A protein surface made of an exposed loop beside a stretch of β-sheet poses a double chemical problem. A binder must cover nonpolar groups closely enough to exclude water, and it must supply new partners for any polar groups it buries along the way. Here that surface belongs to a DUF2911 domain-containing protein from Cytophagales, and the binder is a nanobody of 122 residues. All structures and binding effects described here are computed, and none has been measured.

Target sequence: MKYFILLIFLASFTQIEAQTNGASYKMSSNTVDEMDIVIKYERLKLNGRDVWGTEIPYNMVWKPGITKPPVLTIDRAAEIGQTKLTAGSYSIFTIPGNRYWTVMITPESEVYDQEKVLTTLQVPVKSTPGKVEQMQFSINNYGYVIFAWDNIHWSFEIDPL

Starting nanobody: QVQLAESGGGLVQAGGSLRLSCAASGRFSDDDSFGWFRQAPGKERDFVAGIILIEDFTYYADSVKGRFTITRDNYKNTLYLQMDSLKPEDTAVYYCKGYMLYPTNEEGFAVWGQGTLVTVSS

In silico complex, binder last:
Amino acid sequence: MKYFILLIFLASFTQIEAQTNGASYKMSSNTVDEMDIVIKYERLKLNGRDVWGTEIPYNMVWKPGITKPPVLTIDRAAEIGQTKLTAGSYSIFTIPGNRYWTVMITPESEVYDQEKVLTTLQVPVKSTPGKVEQMQFSINNYGYVIFAWDNIHWSFEIDPL
Amino acid sequence: QVQLAESGGGLVQAGGSLRLSCAASGRFSDDDSFGWFRQAPGKERDFVAGIILIEDFTYYADSVKGRFTITRDNYKNTLYLQMDSLKPEDTAVYYCKGYMLYPTNEEGFAVWGQGTLVTVSS
Repeated sequence: MKYFILLIFLASFTQIEAQTNGASYKMSSNTVDEMDIVIKYERLKLNGRDVWGTEIPYNMVWKPGITKPPVLTIDRAAEIGQTKLTAGSYSIFTIPGNRYWTVMITPESEVYDQEKVLTTLQVPVKSTPGKVEQMQFSINNYGYVIFAWDNIHWSFEIDPL
Repeated sequence: QVQLAESGGGLVQAGGSLRLSCAASGRFSDDDSFGWFRQAPGKERDFVAGIILIEDFTYYADSVKGRFTITRDNYKNTLYLQMDSLKPEDTAVYYCKGYMLYPTNEEGFAVWGQGTLVTVSS
């Protein structure tokens, strides 16, 4: 009886902690030429860290987030880079660089697989004045996905077909 | 070469409001980003607020969040910093900074204004 009540209490505490300590997500959405674009990603803060080249090495695959990459969902066919993609959900992986990042779009997956990359973009890195504390993905009215975190930002276009 | 000029500084009592302007000598580009910084006497220059123009994404130092608002006017090529609920700790020289691309190369560069003094009296 006592251990059964304690197990229920520990399980409840574990579920509450998993719900509160699980990845906190943000969603950004916009409609561009009647195409709905949604990007879901994990919240990530600097918390006084310098991230580029240390916590997040240059020239290595990095999924923006803690446990899962951002998920980009489009409800119509679109061109990203030089590749036509059907409506669906896709994962974003990156290779950080000093002057350029490589952005890879794959079918939705938590794990990077080079053989499943659908399109690759080289995006020029731009500086921010001051630091962007919380990692941000956003979508403007022209179909650009914008990434901003720490001292950099970059963007790529989603062109509705 | 683009130049930045701040204006609108002055003396204001605690709890008051002030709006700073940063006029650019050239046109804004969507690839540009701008920010406000401040430097109190004997201290390093601290970040206050920033804007990334491609989406007008704004971000703020924790000490000013909810009190300060950065905006722009593309017609006038001017950035603004609306400062509300001012505190004596906000006393500083305020600088505008731009990160911009020159037409002759692909690399960006920083441009600073000369600053405008804000004094908040208790």

Numbering runs sequentially along each chain and follows no antibody scheme, so any residue numbered above 122 is the target's. The target's loop runs from Lys126 to Val132, and its strands present Gln136, Ser138, Asn140, Ile146, Ala148 and His153. At the outset, the nanobody's CDR2 spans strands and loop, while CDR1, CDR3 and the framework residues Phe37 and Phe47 meet the loop. Each design is compared with the template, the best design so far, which is initially the starting nanobody.

Introducing Ile52→Leu in CDR2 and Tyr99→Ile in CDR3 is predicted to raise binding. Leu52 lies against target Thr128 and His153, as isoleucine did. Tyr99 met only Ser127, whereas Ile99 also reaches Thr128 and Pro129, and nearby Leu101 now contacts Lys126. A branched aliphatic side chain may fit this loop more closely than a flat ring, although the two substitutions cannot be credited separately. Both enter the template.

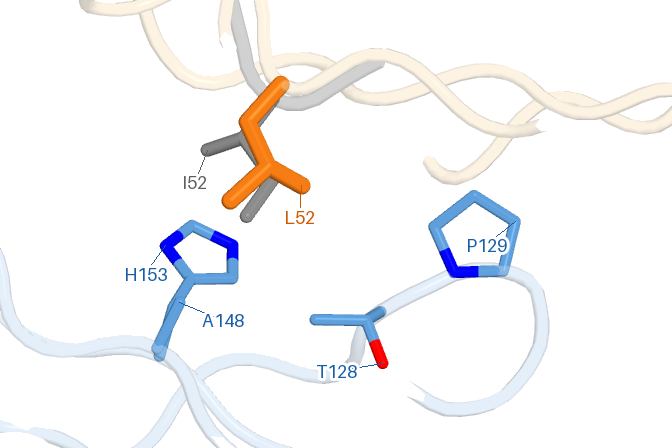
Ile52→Leu near target Thr128, Pro129 and His153, with the old side chain in gray, the new one in orange and target residues in blue. Dashes in these pictures mark polar contacts in a single prediction; the text follows the consensus of the predictions, so the two can differ.

With Tyr102→Asn in CDR3, predicted target engagement is comparable to the template's. Neither side chain makes a steady contact with the target, which probably explains the indifference, and the contacts gained and lost elsewhere have little net effect. The template keeps Tyr102.

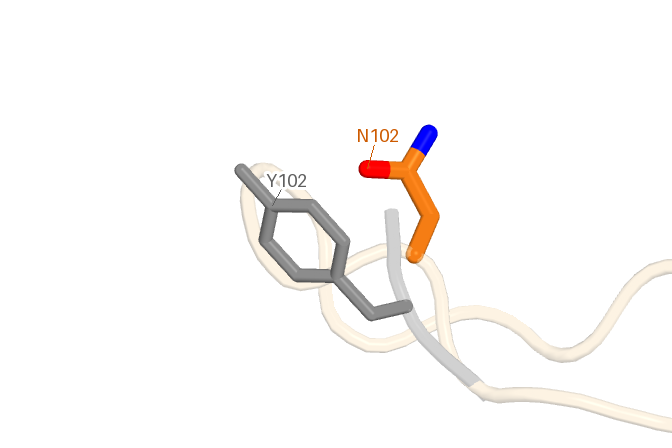
Tyr102→Asn, with no target residue close enough to be drawn.

Should the binder carry Gly50→Val, Glu55→Phe, Ile99→Gln and Leu101→Tyr, its computed affinity falls sharply. Phe55 rests against target Tyr144, Ile146 and Ser155 but cannot make the glutamate's hydrogen bond to Ser138. Val50 arrives at Pro129 while framework Phe47 loses both Pro129 and Gly130, which suggests crowding. Gln99 gives up Thr128, and a new hydrogen bond from Tyr101 to the Ser127 backbone does not rescue the design.

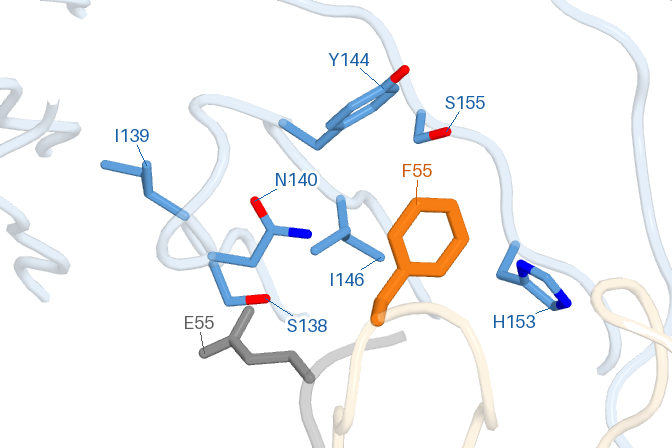
Glu55→Phe among target Ser138, Asn140, Tyr144, Ile146 and Ser155.

The variant with Asp30→Asn, Phe34→Gly and Gly35→Arg in CDR1 and Tyr59→Val in CDR2 shows much poorer predicted binding. No reliable binding orientation emerges, so new contacts cannot be read. Valine lacks the hydroxyl with which Tyr59 can bond to the target's Pro129 backbone. Position 34 usually points into a nanobody's core, so removing its ring while enlarging its neighbor may also disturb the fold.

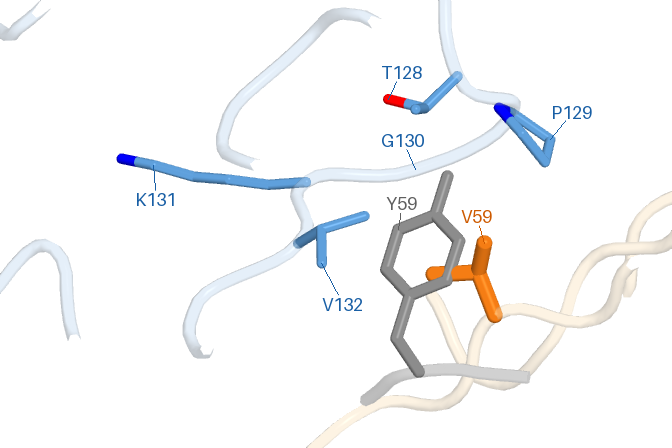
Tyr59→Val beside the target loop from Thr128 to Val132.

The expected effect on affinity of Phe34→Ile, Leu52→Ile, Phe57→Tyr and Tyr59→Trp is strongly detrimental. Trp59 spreads along the target loop from Thr128 to Val132, and its hydrogen bond goes to the Lys131 backbone instead of Pro129. Meanwhile Tyr57 keeps Gln136 but loses Val132 and Ala148, Ile52 loses Thr128, and Ile54 leaves Ile146. Wider coverage by one residue seems a poor exchange for these nonpolar contacts.

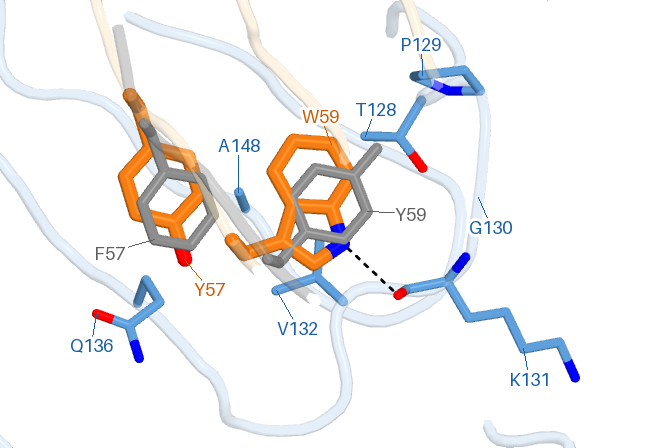
Tyr59→Trp and Phe57→Tyr with target Thr128 to Val132, Gln136 and Ala148.

Introducing Ser33→Gly in CDR1, with Asn105→Thr, Gly108→Glu and Phe109→Tyr in CDR3, is predicted to raise binding. Gly108 had no steady contact, but Glu108 lies along target Lys126 and Ser127 and hydrogen-bonds to both the backbone and side chain of Ser127. This is the likeliest source of the gain, though it is not tested alone here. Gly33 only grazes Pro129, positions 105 and 109 remain out of steady contact, and Ile99 lets go of Thr128. The template takes all four substitutions.

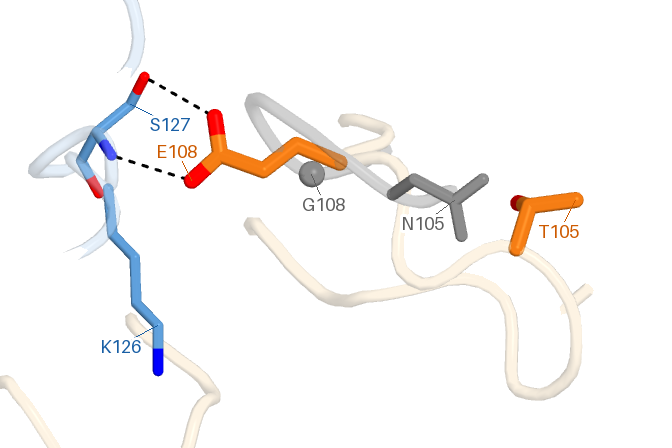
Gly108→Glu and Asn105→Thr, shown with target Lys126 and Ser127.

With Tyr59→His alone, predicted engagement is reduced. Tyrosine bonds to the backbone of target Pro129 and lies against Lys131 and Val132. The shorter histidine contacts Gly130 and Val132 and bonds to the Lys131 backbone instead. Hydrogen bonds are evidently not interchangeable here, and the reach of the phenol ring may be what matters. Tyr59 stays.

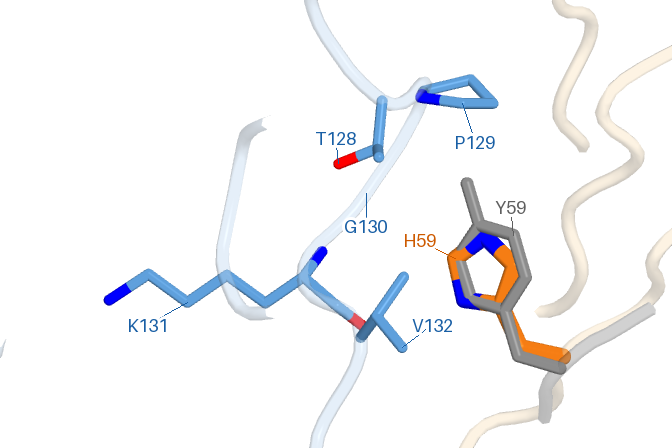
Tyr59→His against target Pro129, Gly130, Lys131 and Val132.

Should the binder carry Phe34→Val, Glu55→Tyr, Ile99→Tyr and Glu108→Gln, its modelled affinity drops steeply. Tyr55 makes no steady contact, abandoning target Ser138, Asn140 and Ile146. Gln108 preserves the hydrogen bonds to Ser127 but loses Lys126, perhaps for want of a negative charge. Tyr99 actually touches more of the loop than isoleucine does, a reminder that contact alone need not mean a good fit.

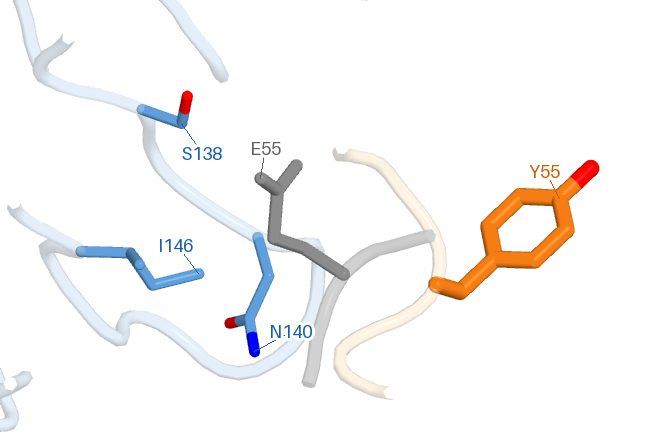
Glu55→Tyr with target Ser138, Asn140 and Ile146.

The Ile99→Thr variant shows far poorer predicted binding. Threonine keeps target Pro129 but loses Ser127, and the whole nanobody shifts: Ile54 forfeits its backbone hydrogen bond to Asn140 and its contact with Ile146, and Glu108 leaves Lys126. Threonine is β-branched like isoleucine but smaller and polar, so nonpolar bulk at position 99 appears to help seat the entire interface.

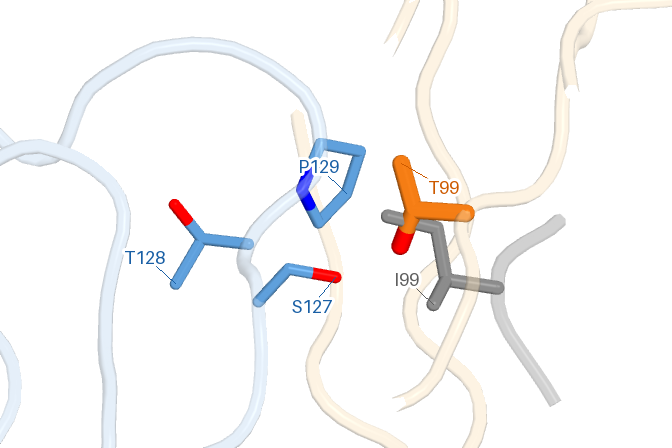
Ile99→Thr beside target Ser127, Thr128 and Pro129.

For Leu52→Ala, Ile54→Leu, Tyr59→Trp and Glu108→Phe together, the expected effect on affinity is severely detrimental. The complex has no dependable modelled arrangement, so the cause cannot be located. Alanine removes most of the side chain that covered target Thr128 and His153, and phenylalanine cannot reproduce the glutamate's hydrogen bonds to Ser127, so several anchors may weaken at once.

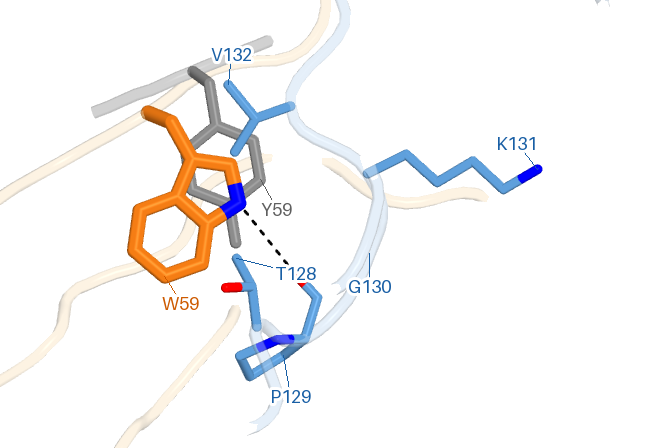
Tyr59→Trp near the target loop from Thr128 to Val132.

Introducing Glu55→Asn in CDR2 is predicted to raise binding. Asparagine retains the hydrogen bond to target Ser138 and the contact with Ile146, while losing the close approach to Asn140. The contacts alone do not explain the gain. One possibility is that a neutral amide provides the same bond at a lower cost in desolvation than a carboxylate. Asn55 joins the template.

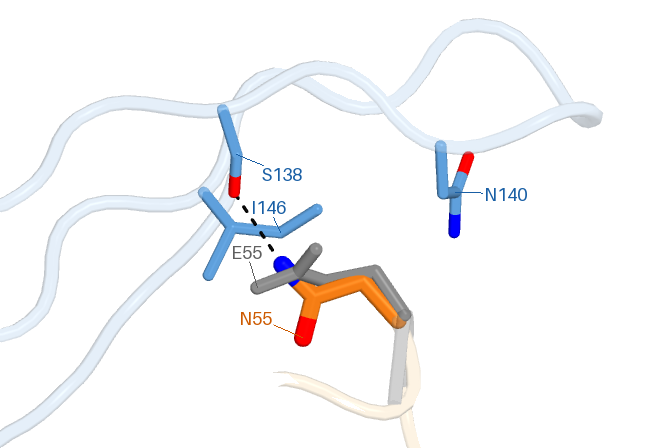
Glu55→Asn with target Ser138, Asn140 and Ile146.

With Ile54→Lys and Tyr59→Trp, computed engagement is lower than the template's. Lys54 keeps the hydrogen bond to target Asn140, which uses the binder's main chain, and lies against Tyr144 and Ile146. Trp59 again bonds to the Lys131 backbone in place of Pro129, while Phe47 loses Pro129 and Leu52 loses Thr128. The bulky indole may displace its neighbors, though a charge beside Ile146 could also be costly.

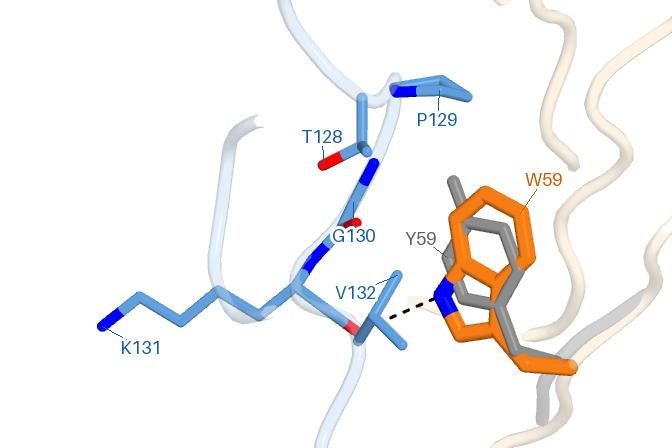
Tyr59→Trp along target Thr128, Pro129, Gly130, Lys131 and Val132.

Should the binder carry Gly33→Tyr and Phe34→Leu in CDR1, its predicted affinity falls a long way. Where glycine merely brushed target Pro129, Tyr33 presses against Ser127, Thr128, Pro129 and His153. Leu34, like phenylalanine, hardly meets the target. The added contacts do not account for the loss, but the ring may crowd a surface already served by Leu52 and Ile99, or Leu34 may support CDR1 less well.

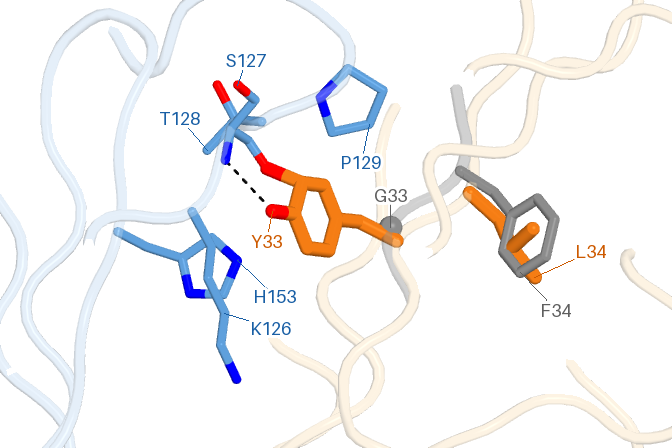
Gly33→Tyr and Phe34→Leu near target Ser127, Thr128, Pro129 and His153.

The variant combining Asn55→Gly, Phe57→Leu, Tyr59→Ile and Ile99→Leu shows much poorer binding in the prediction. Gly55 loses the hydrogen bond to target Ser138, Leu57 loses Val132 and Ala148, and Ile59 loses Lys131 along with the bond to the Pro129 backbone. Leu99 keeps the same partners as isoleucine, so the trimmed CDR2 side chains are the more plausible cause.

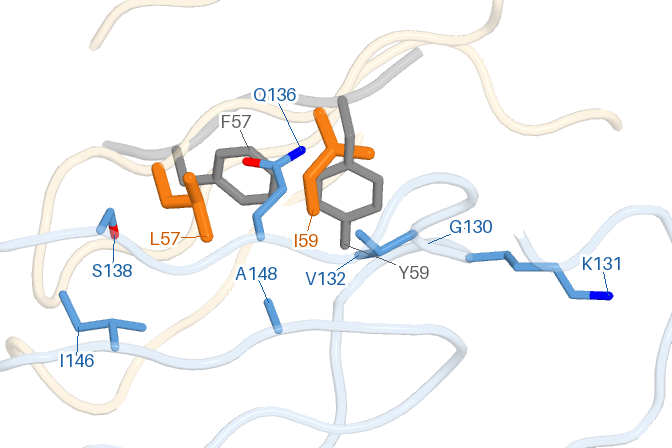
Tyr59→Ile and Phe57→Leu with target Lys131, Val132, Gln136 and Ala148.

The expected effect on affinity of Glu108→Phe alone is detrimental. The ring still lies against target Lys126, but all interaction with Ser127 disappears, including the hydrogen bonds. This isolated substitution supports the inference that position 108 contributes through polar chemistry that bulk cannot replace. Glu108 stays.

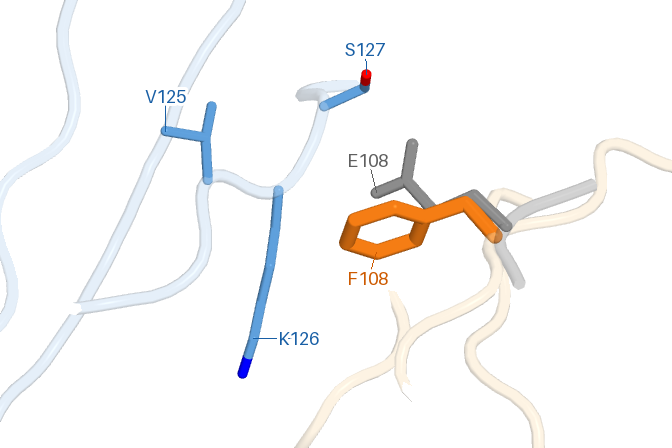
Glu108→Phe beside target Val125, Lys126 and Ser127.

Introducing Ile99→Arg is predicted to lower binding greatly. Isoleucine fits against target Ser127 and Pro129, whereas arginine only skims Ser127 and leaves the proline. A long, charged side chain is probably a poor partner for the nonpolar proline ring, and the positive charge of nearby Lys126 may add to the penalty.

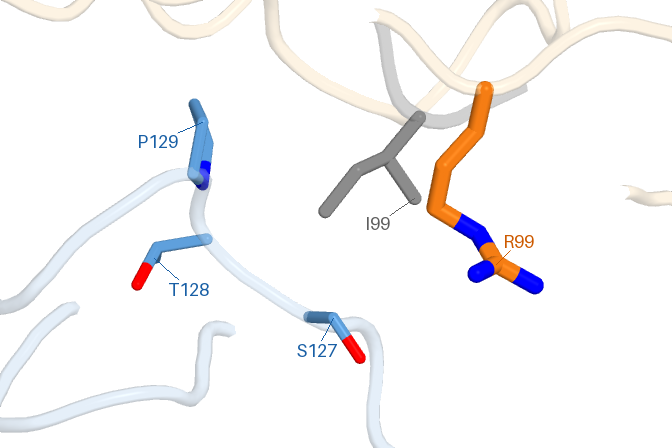
Ile99→Arg with target Ser127, Thr128 and Pro129.

With Phe34→Lys and Phe57→Gly, modelled engagement is far below the template's. Glycine vacates the patch formed by target Val132, Gln136 and Ala148, and Tyr59 loses both Lys131 and its bond to the Pro129 backbone, as though Phe57 had been bracing it. Lys34 remains marginal to the interface but may put a charge in the nanobody's core, so either substitution could be responsible.

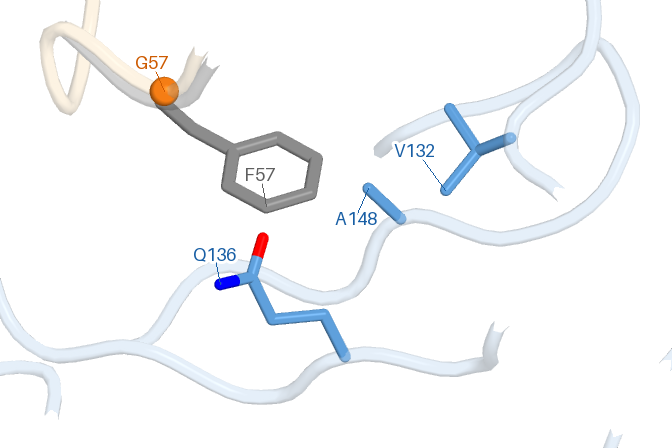
Phe57→Gly opposite target Val132, Gln136 and Ala148.

The best design overall is the template that emerged from Glu55→Asn. It carries Ser33→Gly, Ile52→Leu, Glu55→Asn, Tyr99→Ile, Asn105→Thr, Gly108→Glu and Phe109→Tyr. It is predicted to bind far better than the starting nanobody, and its interface is modelled with confidence.

Final sequence: QVQLAESGGGLVQAGGSLRLSCAASGRFSDDDGFGWFRQAPGKERDFVAGILLINDFTYYADSVKGRFTITRDNYKNTLYLQMDSLKPEDTAVYYCKGIMLYPTTEEEYAVWGQGTLVTVSS

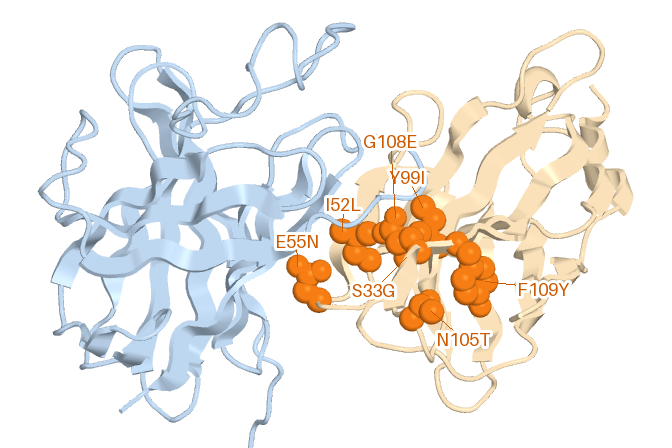
The final complex, with the target in pale blue, the binder in pale orange and side chains that differ from the start as orange spheres.

The predictions favor a binder that holds the target's loop and strands together. On the loop, they favor compact nonpolar bulk at binder position 99, with isoleucine against Ser127 and Pro129, a tyrosine at 59 that bonds to the Pro129 backbone, and a glutamate at 108 that bonds to Ser127 beside Lys126. Toward the strands, they favor a small neutral hydrogen-bonding residue at 55, asparagine, facing Ser138. Single substitutions support these four preferences.

The evidence is less direct for the binder's Leu52 against Thr128 and His153, Ile54 against Ile146 with its backbone bonded to Asn140, and Phe57 over Val132, Gln136 and Ala148. Binder Phe47, on Pro129 and Gly130, and Asp31, in a salt bridge with Lys126, complete the interface but are never varied.

The predictions disfavor threonine or arginine at 99, histidine at 59 and phenylalanine at 108. Designs with an aromatic ring at 33 or 55, tryptophan or an aliphatic residue at 59, or any replacement of Phe34 or Phe57 also fare worse, although always in company with other substitutions. Throughout, well-placed hydrogen bonds and a close nonpolar fit appear to matter more than the extent of contact.